The binder covers a mostly helical surface on a bacterial GAF domain-containing protein, where leucine, methionine, phenylalanine and alanine side chains lie among charged ones. It is an 85-residue minibinder that meets this surface with its second and third helices.

Target sequence: MQVPAFPPDEALRVKTLRELLILDTPPDARFDNLTRAAAAFFRVQIAVVSLIDVNRQWFKSACGLDAKETARDISFCGHAILQDDVFVIEDALLDERFFDNPLVSGEPNIRFYAGAPLKTSNGMNLGTLCLIDKHPGALLDFEIEMLSDMAKLVVQELERPMVEADVVVHV

Starting binder: MTVEEIMEKFYDTFRDLRGRGAPWKEILRELFLSSLRLLIQLGEEAEEDEDPEEDNEFIDEVEERVMDAAISIKEMFMKEEAAAQ

This is the structural model for those sequences.
């Protein structure tokens, strides 16, 4: 298993992520509607909005997956944020970086992964909108473009100022 | 807006773009992304509503209808492109 490297501007990336005040917020229908639509349109079992914090991958939305977070070291998304293009693994069992990864050998038993980076207005890749399946797969060129376009919608929602809905009031 | 009005607008957009000869990929992109923007907006409005159960039922029906239509158009497009190869 290959642990993902840090991007060159990791400190600014984490600062950018944390300033959105999105981490550990409750479920949000905007993102849940998007991940459900992505899973249906691309015909995959799992679609996720994943954010890479310092030591964890935290899921803002996960259609078809019950987990709320994983360690960053085992994430596919941690590799995907190192580039601007959609990151595609057609079969994780055939990839030297992932074939022995815990998410491949155990639940969710990843075979196919496609992750479009969530690139903010200041140029930081905070995470991905990603598609995951237990079967090998591929994306056509127009599907890669559409996943990338959907990731831009996710970023627009992440960067849009939210009133009280994103802040949990402690009782 | 009702679900029927949303679907009417969806198909009006489809027919308009097709009638103007827009490429199939552009048609599909416009329909899918506009449907997603609508679903995002409906989700935001439901978060602001004090009785979200009615909003959730409406959103679920809209999602089912627009995604079924978009998927059918995707499949039609892919079949037509394969036949033209």
């Amino acid at each position: 298993m290959q642990v993902p490297a840090f991007p060159p501007d990791e400190a600014l990336r984490v600062k950018t992520l944390r300033e959105l005040l999105i981490l550990d917020t409750p479920p949000d229908a905007r993102f849940d509607n998007l991940t459900r639509a992505a899973a249906a349109f691309f015909r995959v079992q799992i679609a996720v909005v994943s954010l890479i914090d310092v030591n964890r991958q935290w899921f803002k939305s996960a259609c078809g997956l019950d987990a709320k977070e994983t360690a960053r070291d085992i994430s596919f998304c941690g590799h995907a944020i190192l580039q601007d293009d959609v990151f595609v693994i057609e079969d994780a069992l055939l990839d030297e970086r992932f074939f022995d990864n815990p998410l491949v050998s155990g639940e969710p038993n990843i075979r196919f992964y496609a992750g479009a980076p969530l690139k903010t207005s200041n140029g930081m890749n905070l995470g991905t909108l990603c598609l995951i399946d237990k079967h090998p797969g591929a994306l056509l060129d127009f599907e890669i473009e559409m996943l990338s376009d959907m990731a831009k919608l996710v970023v627009q929602e992440l960067e849009r100022p939210m009133v009280e809905a994103d802040v949990v009031v402690h009782v | 807006m009702t679900v029927e009005e949303i679907m009417e607008k969806f198909y009006d957009t489809f027919r308009d773009l097709r009638g103007r000869g827009a490429p199939w990929k552009e048609i599909l992109r416009e329909l899918f992304l506009s449907s997603l923007r609508l679903l995002i907006q409906l989700g935001e409005e439901a978060e602001e509503d004090e009785d979200p159960e009615e909003d959730n039922e409406f959103i679920d029906e809209v999602e089912e209808r627009v995604m079924d239509a978009a998927i059918s158009i995707k499949e039609m497009f892919m079949k037509e492109e394969a036949a033209a190869q």

All structures and effects described here are a model's predictions, unverified by experiment. Each step mutates the parent sequence, meaning the best binder so far.

## Step 1: S72E

If we introduce S72E, we expect steady binding. This helix 3 position makes no lasting contact with the target as either serine or glutamate. The parent sequence stays unchanged.

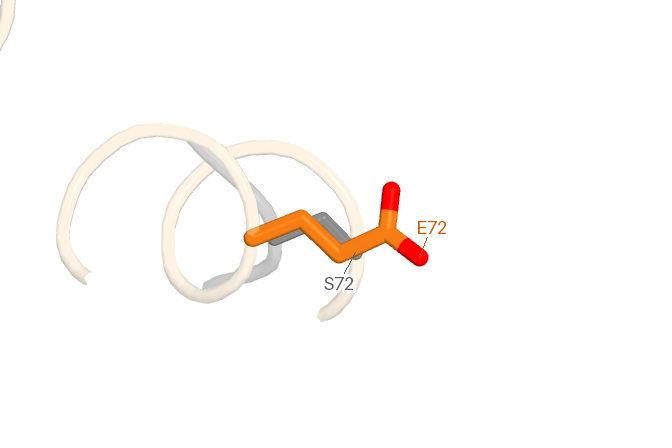
S72E, with the old side chain gray and the new one orange; target residues, blue in close-ups, are too distant to appear here. Throughout, dashed lines are the polar contacts of just the one model drawn; the discussion ignores those that don't recur across predictions.

## Step 2: L28V+I71E

If L28V+I71E is applied, predicted binding goes down. Binder L28 rests against target F41, F142 and M146, which the shorter valine only grazes. Binder I71 trades contact with target A40 and F41 for a salt bridge to R43. Lost nonpolar contact at either site may outweigh the new charge pair, and neither mutation is kept.

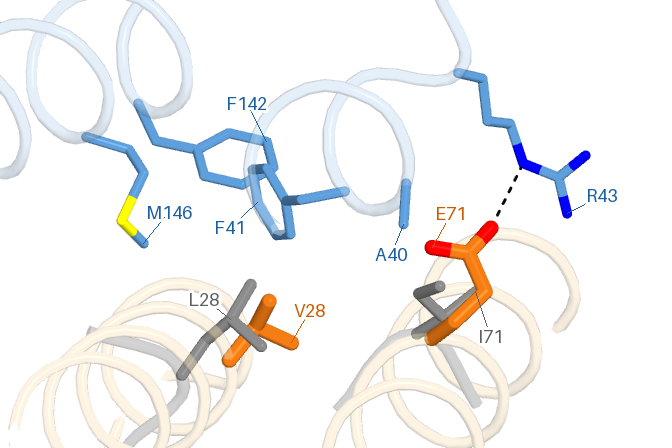
L28V+I71E with target A40, F41, R43, F142 and M146.

## Step 3: K25S+D60S

K25S+D60S seems not to matter for predicted binding. Serine at binder position 25 still touches target F142, and position 60 gives up only a glancing contact with target R36. Neither original side chain appears essential, and the parent sequence stands.

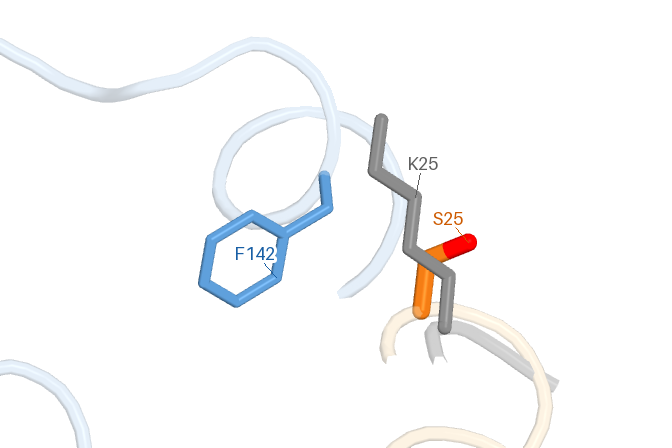
K25S beside target F142.

## Step 4: L36E

With L36E, the binder is predicted to be far looser than the parent sequence. Binder L36, on helix 2, lies against target M150 and L153, while the mutant cannot be placed reliably on the target. Burying a charge in this greasy patch is probably too costly. Leucine stays.

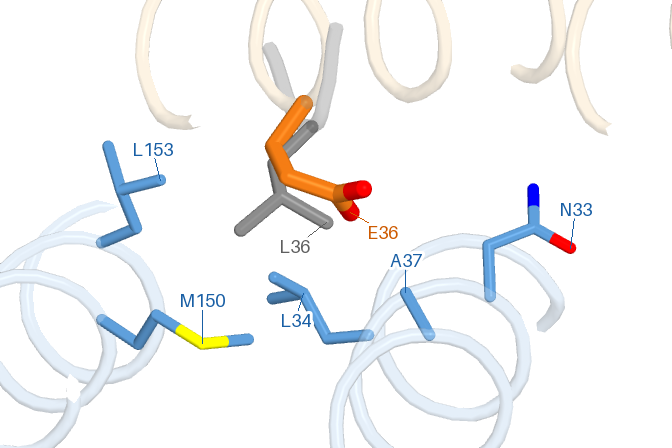
L36E with target N33, L34, A37, M150 and L153.

## Step 5: L39F+E75P

If we introduce L39F+E75P, we expect much looser binding. Binder F39 retains the backbone hydrogen bond to target N33 and also reaches A37, while P75 loses the salt bridge to target R43. Proline may disrupt helix 3, or the ring may fit poorly. The two effects cannot be separated, and the pair is dropped.

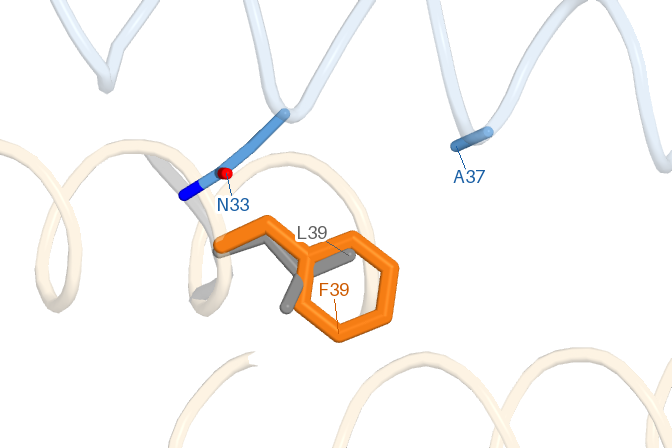
L39F with target N33 and A37.

## Step 6: I40Y+E44Y

If I40Y+E44Y is applied, modelled binding falls sharply. Binder Y40 keeps the contacts with target R30 and E157 and adds L34 and L153. Binder Y44 still touches target R30 and R160, but cannot form glutamate's salt bridge to the latter. That loss, or crowding from two large rings a helical turn apart, could be responsible. Neither is kept.

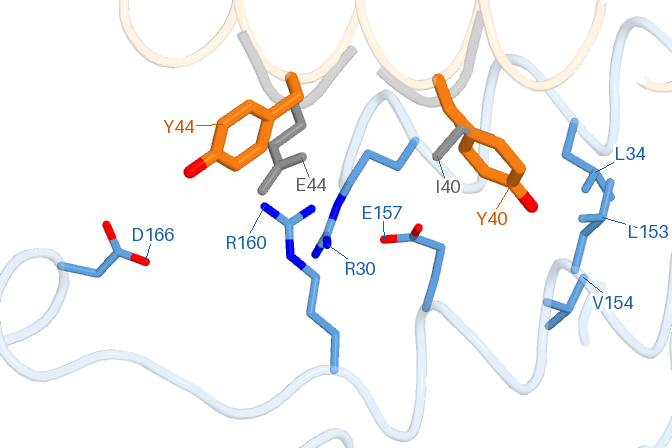
I40Y+E44Y with target R30, L34, L153, V154, E157, R160 and D166.

## Step 7: M67R

M67R seems to hurt predicted binding badly. Binder M67 sits against target A37, whereas arginine lies against target A40. These alanines offer nothing to balance a positive charge, which may explain the preference for methionine. The mutation is discarded.

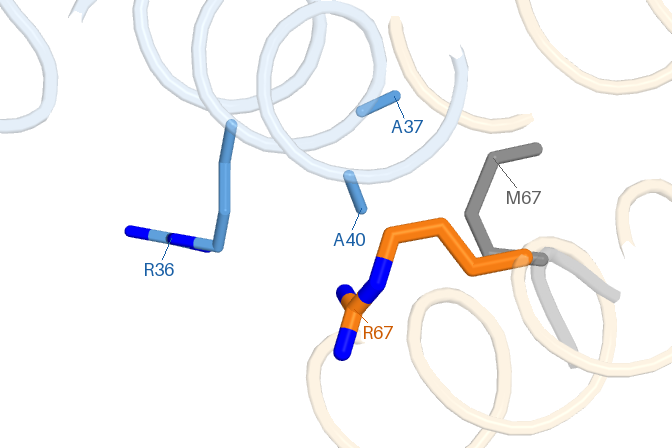
M67R with target R36, A37 and A40.

## Step 8: L36F

The L36F variant is predicted to be looser than the parent sequence. The ring keeps contact with target M150 but exchanges L153 for A37. The penalty is milder than with glutamate, suggesting that the site needs a nonpolar residue first and leucine's shape second. Binder L36 remains.

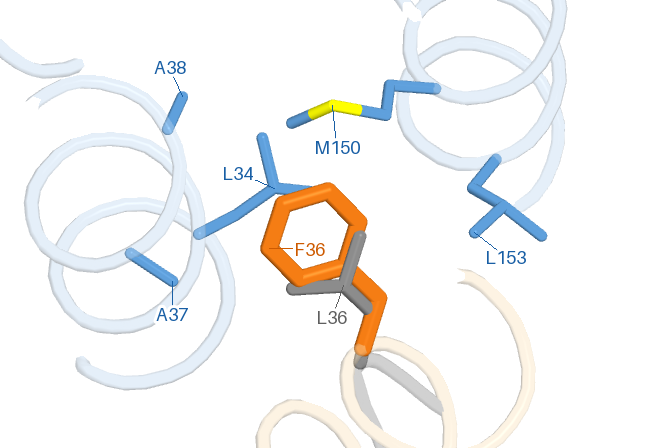
L36F with target L34, A37, A38, M150 and L153.

## Step 9: L28F+E75K

If we introduce L28F+E75K, the prediction is much weaker binding. Binder F28 touches target F41 and F142 but misses M146. Binder K75 puts a positive charge beside target R43, where there was a salt bridge, and binder I71 loses touch with target A40 and F41. Repulsion and disturbed packing may both contribute, and the pair is dropped.

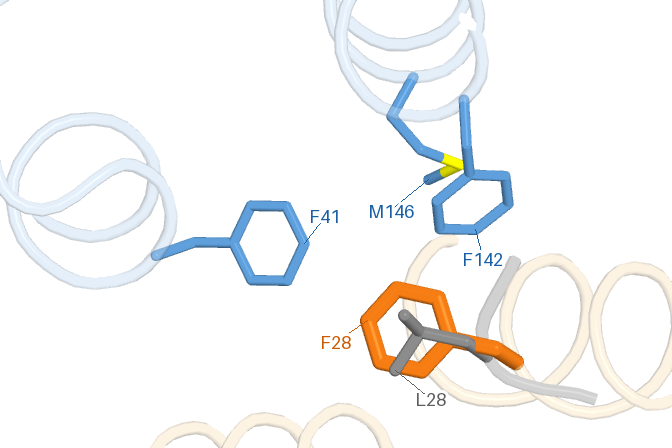
L28F with target F41, F142 and M146.

## Step 10: F32L

If F32L is applied, predicted binding goes up. Leucine meets the same target residues as phenylalanine: F41, M146 and M150. Elsewhere, binder I40 gains target L34 and binder A70 gains target F41, while binder I71 leaves target A40 and binder K74 leaves F41. The smaller side chain may let the helices settle more comfortably. F32L enters the parent sequence.

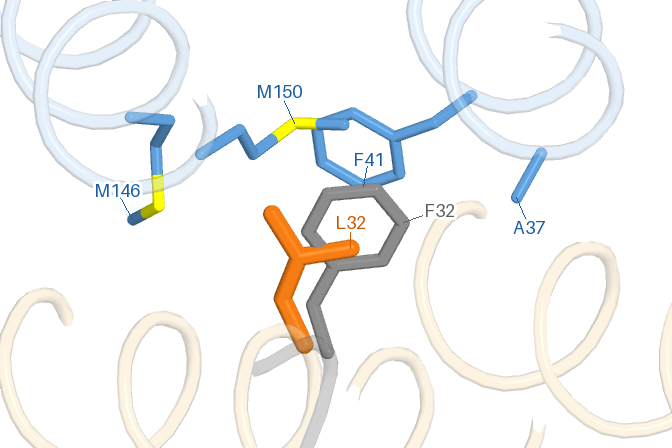
F32L with target A37, F41, M146 and M150.

## Step 11: E47K+M67Y

E47K+M67Y seems to do great harm to modelled binding. Binder E47, despite lying near acidic target D28, hydrogen bonds to the backbone of target A29. Lysine loses that bond and approaches the like-charged target R30. Binder Y67 keeps target A37, trades A40 for R36 and bonds to the N33 backbone. The salt bridge from binder E44 to target R160 also disappears. Either mutation could be responsible, and neither is kept.

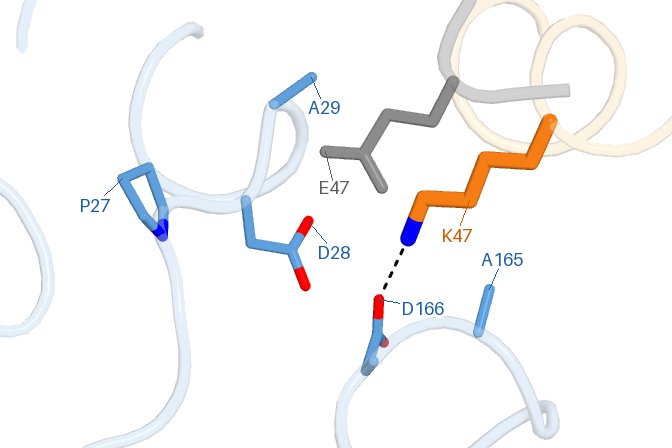
E47K with target P27, D28, A29, A165 and D166.

## Step 12: L39H

With L39H, the binder is expected to be far looser than the parent sequence. Histidine touches target N33, but the backbone hydrogen bond to it is gone, as is the bond from binder E47 to target A29. The polar ring may shift how helix 2 sits. Leucine stays.

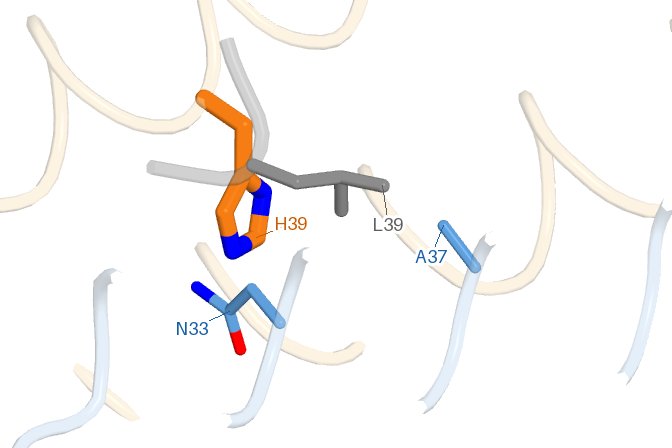
L39H with target N33 and A37.

## Step 13: L39A

If we introduce L39A, we expect much looser binding. The model finds no dependable placement for this mutant. Binder L39 bonds to target N33 through its backbone, which alanine could also do, so that contact does not explain the result. Leucine's bulk may support the local structure, and it is retained.

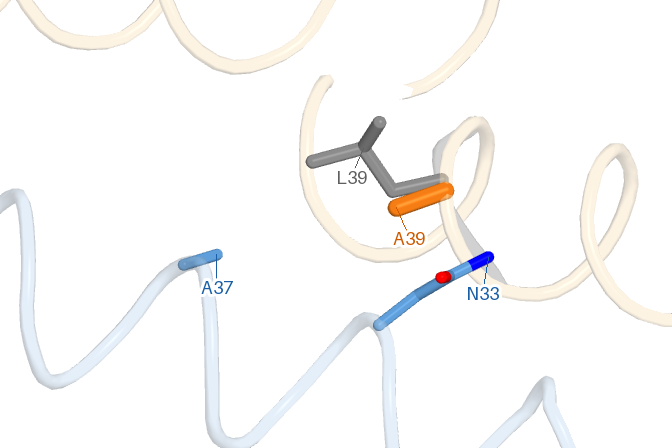
L39A with target N33 and A37.

## Step 14: E63I+A70L

If E63I+A70L is applied, computed binding goes up. Binder I63 gives up a salt bridge to target R36 but still leans on that residue, and binder L70 brings a larger side chain to target F41. Binder L36 gains target L34, while binder L32 loses F41. Better nonpolar coverage by helix 3 is a plausible reason, though neither mutation is tested alone. Both enter the parent sequence.

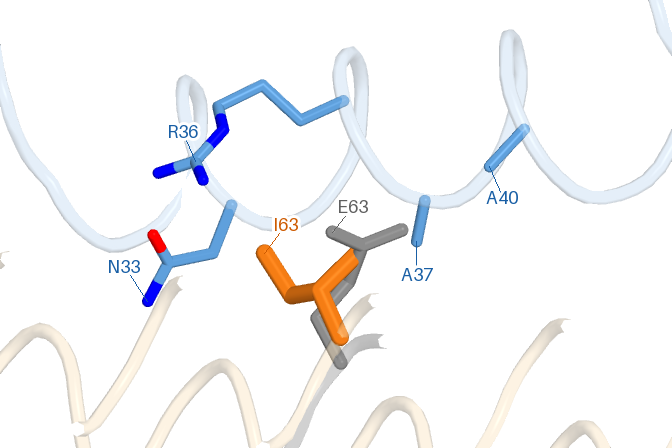
E63I with target N33, R36, A37 and A40.

## Step 15: D55A+K79A

D55A+K79A seems to make little difference to predicted binding. Neither helix 3 position has a persistent target contact before or after, and the parent sequence is unchanged.

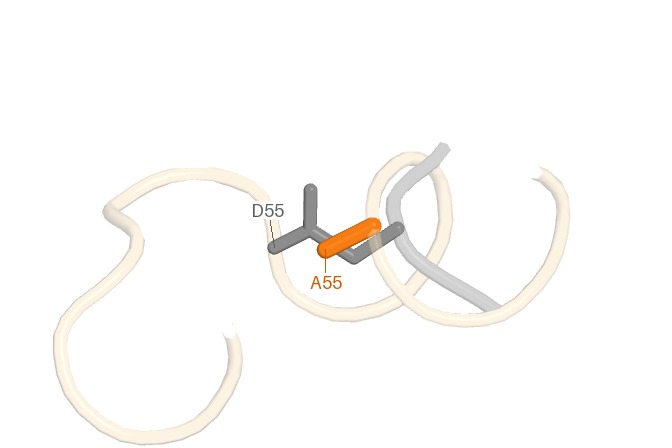
D55A, with no target residue near enough to draw.

## The resulting binder

The best design carries F32L+E63I+A70L. It has a confidently modelled interface and is predicted to bind far better than the starting binder.

Final sequence: MTVEEIMEKFYDTFRDLRGRGAPWKEILRELLLSSLRLLIQLGEEAEEDEDPEEDNEFIDEVIERVMDALISIKEMFMKEEAAAQ

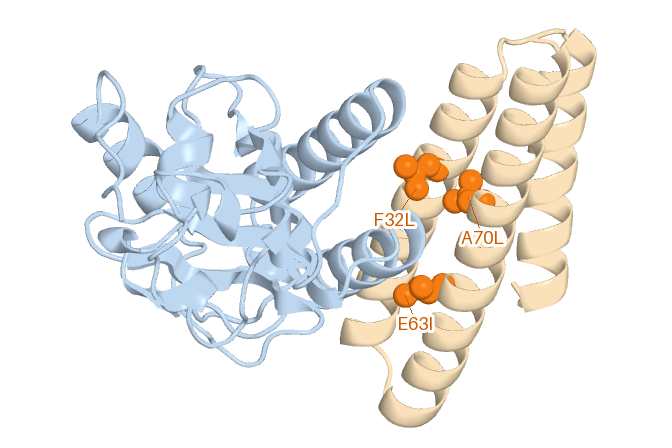
The final complex, with the target pale blue, the binder pale orange and side chains that differ from the start as orange spheres.

## What the target wants

The predictions favor medium-sized aliphatic side chains on helix 2. Binder L28, L32 and L36 together cover target F142, M146, M150, L153 and L34. Leucine beats phenylalanine at binder positions 32 and 36, and beats histidine and alanine at 39. On helix 3, they favor nonpolar residues over target R36, A37, A40 and F41: binder I63 and L70 as a pair, alongside M67 and I71.

At the edges, the favored design keeps binder glutamates: E44 against target R160, E75 against target R43, and E47 at the backbone of target A29. The evidence for these, as for binder L28, I40 and I71, comes only from paired mutations.

The predictions argue against burying charge, as in L36E and M67R, and give no support to adding aromatic bulk at the interface. The mutations tried at binder positions 25, 55, 60, 72 and 79 appear tolerated but bring no gain.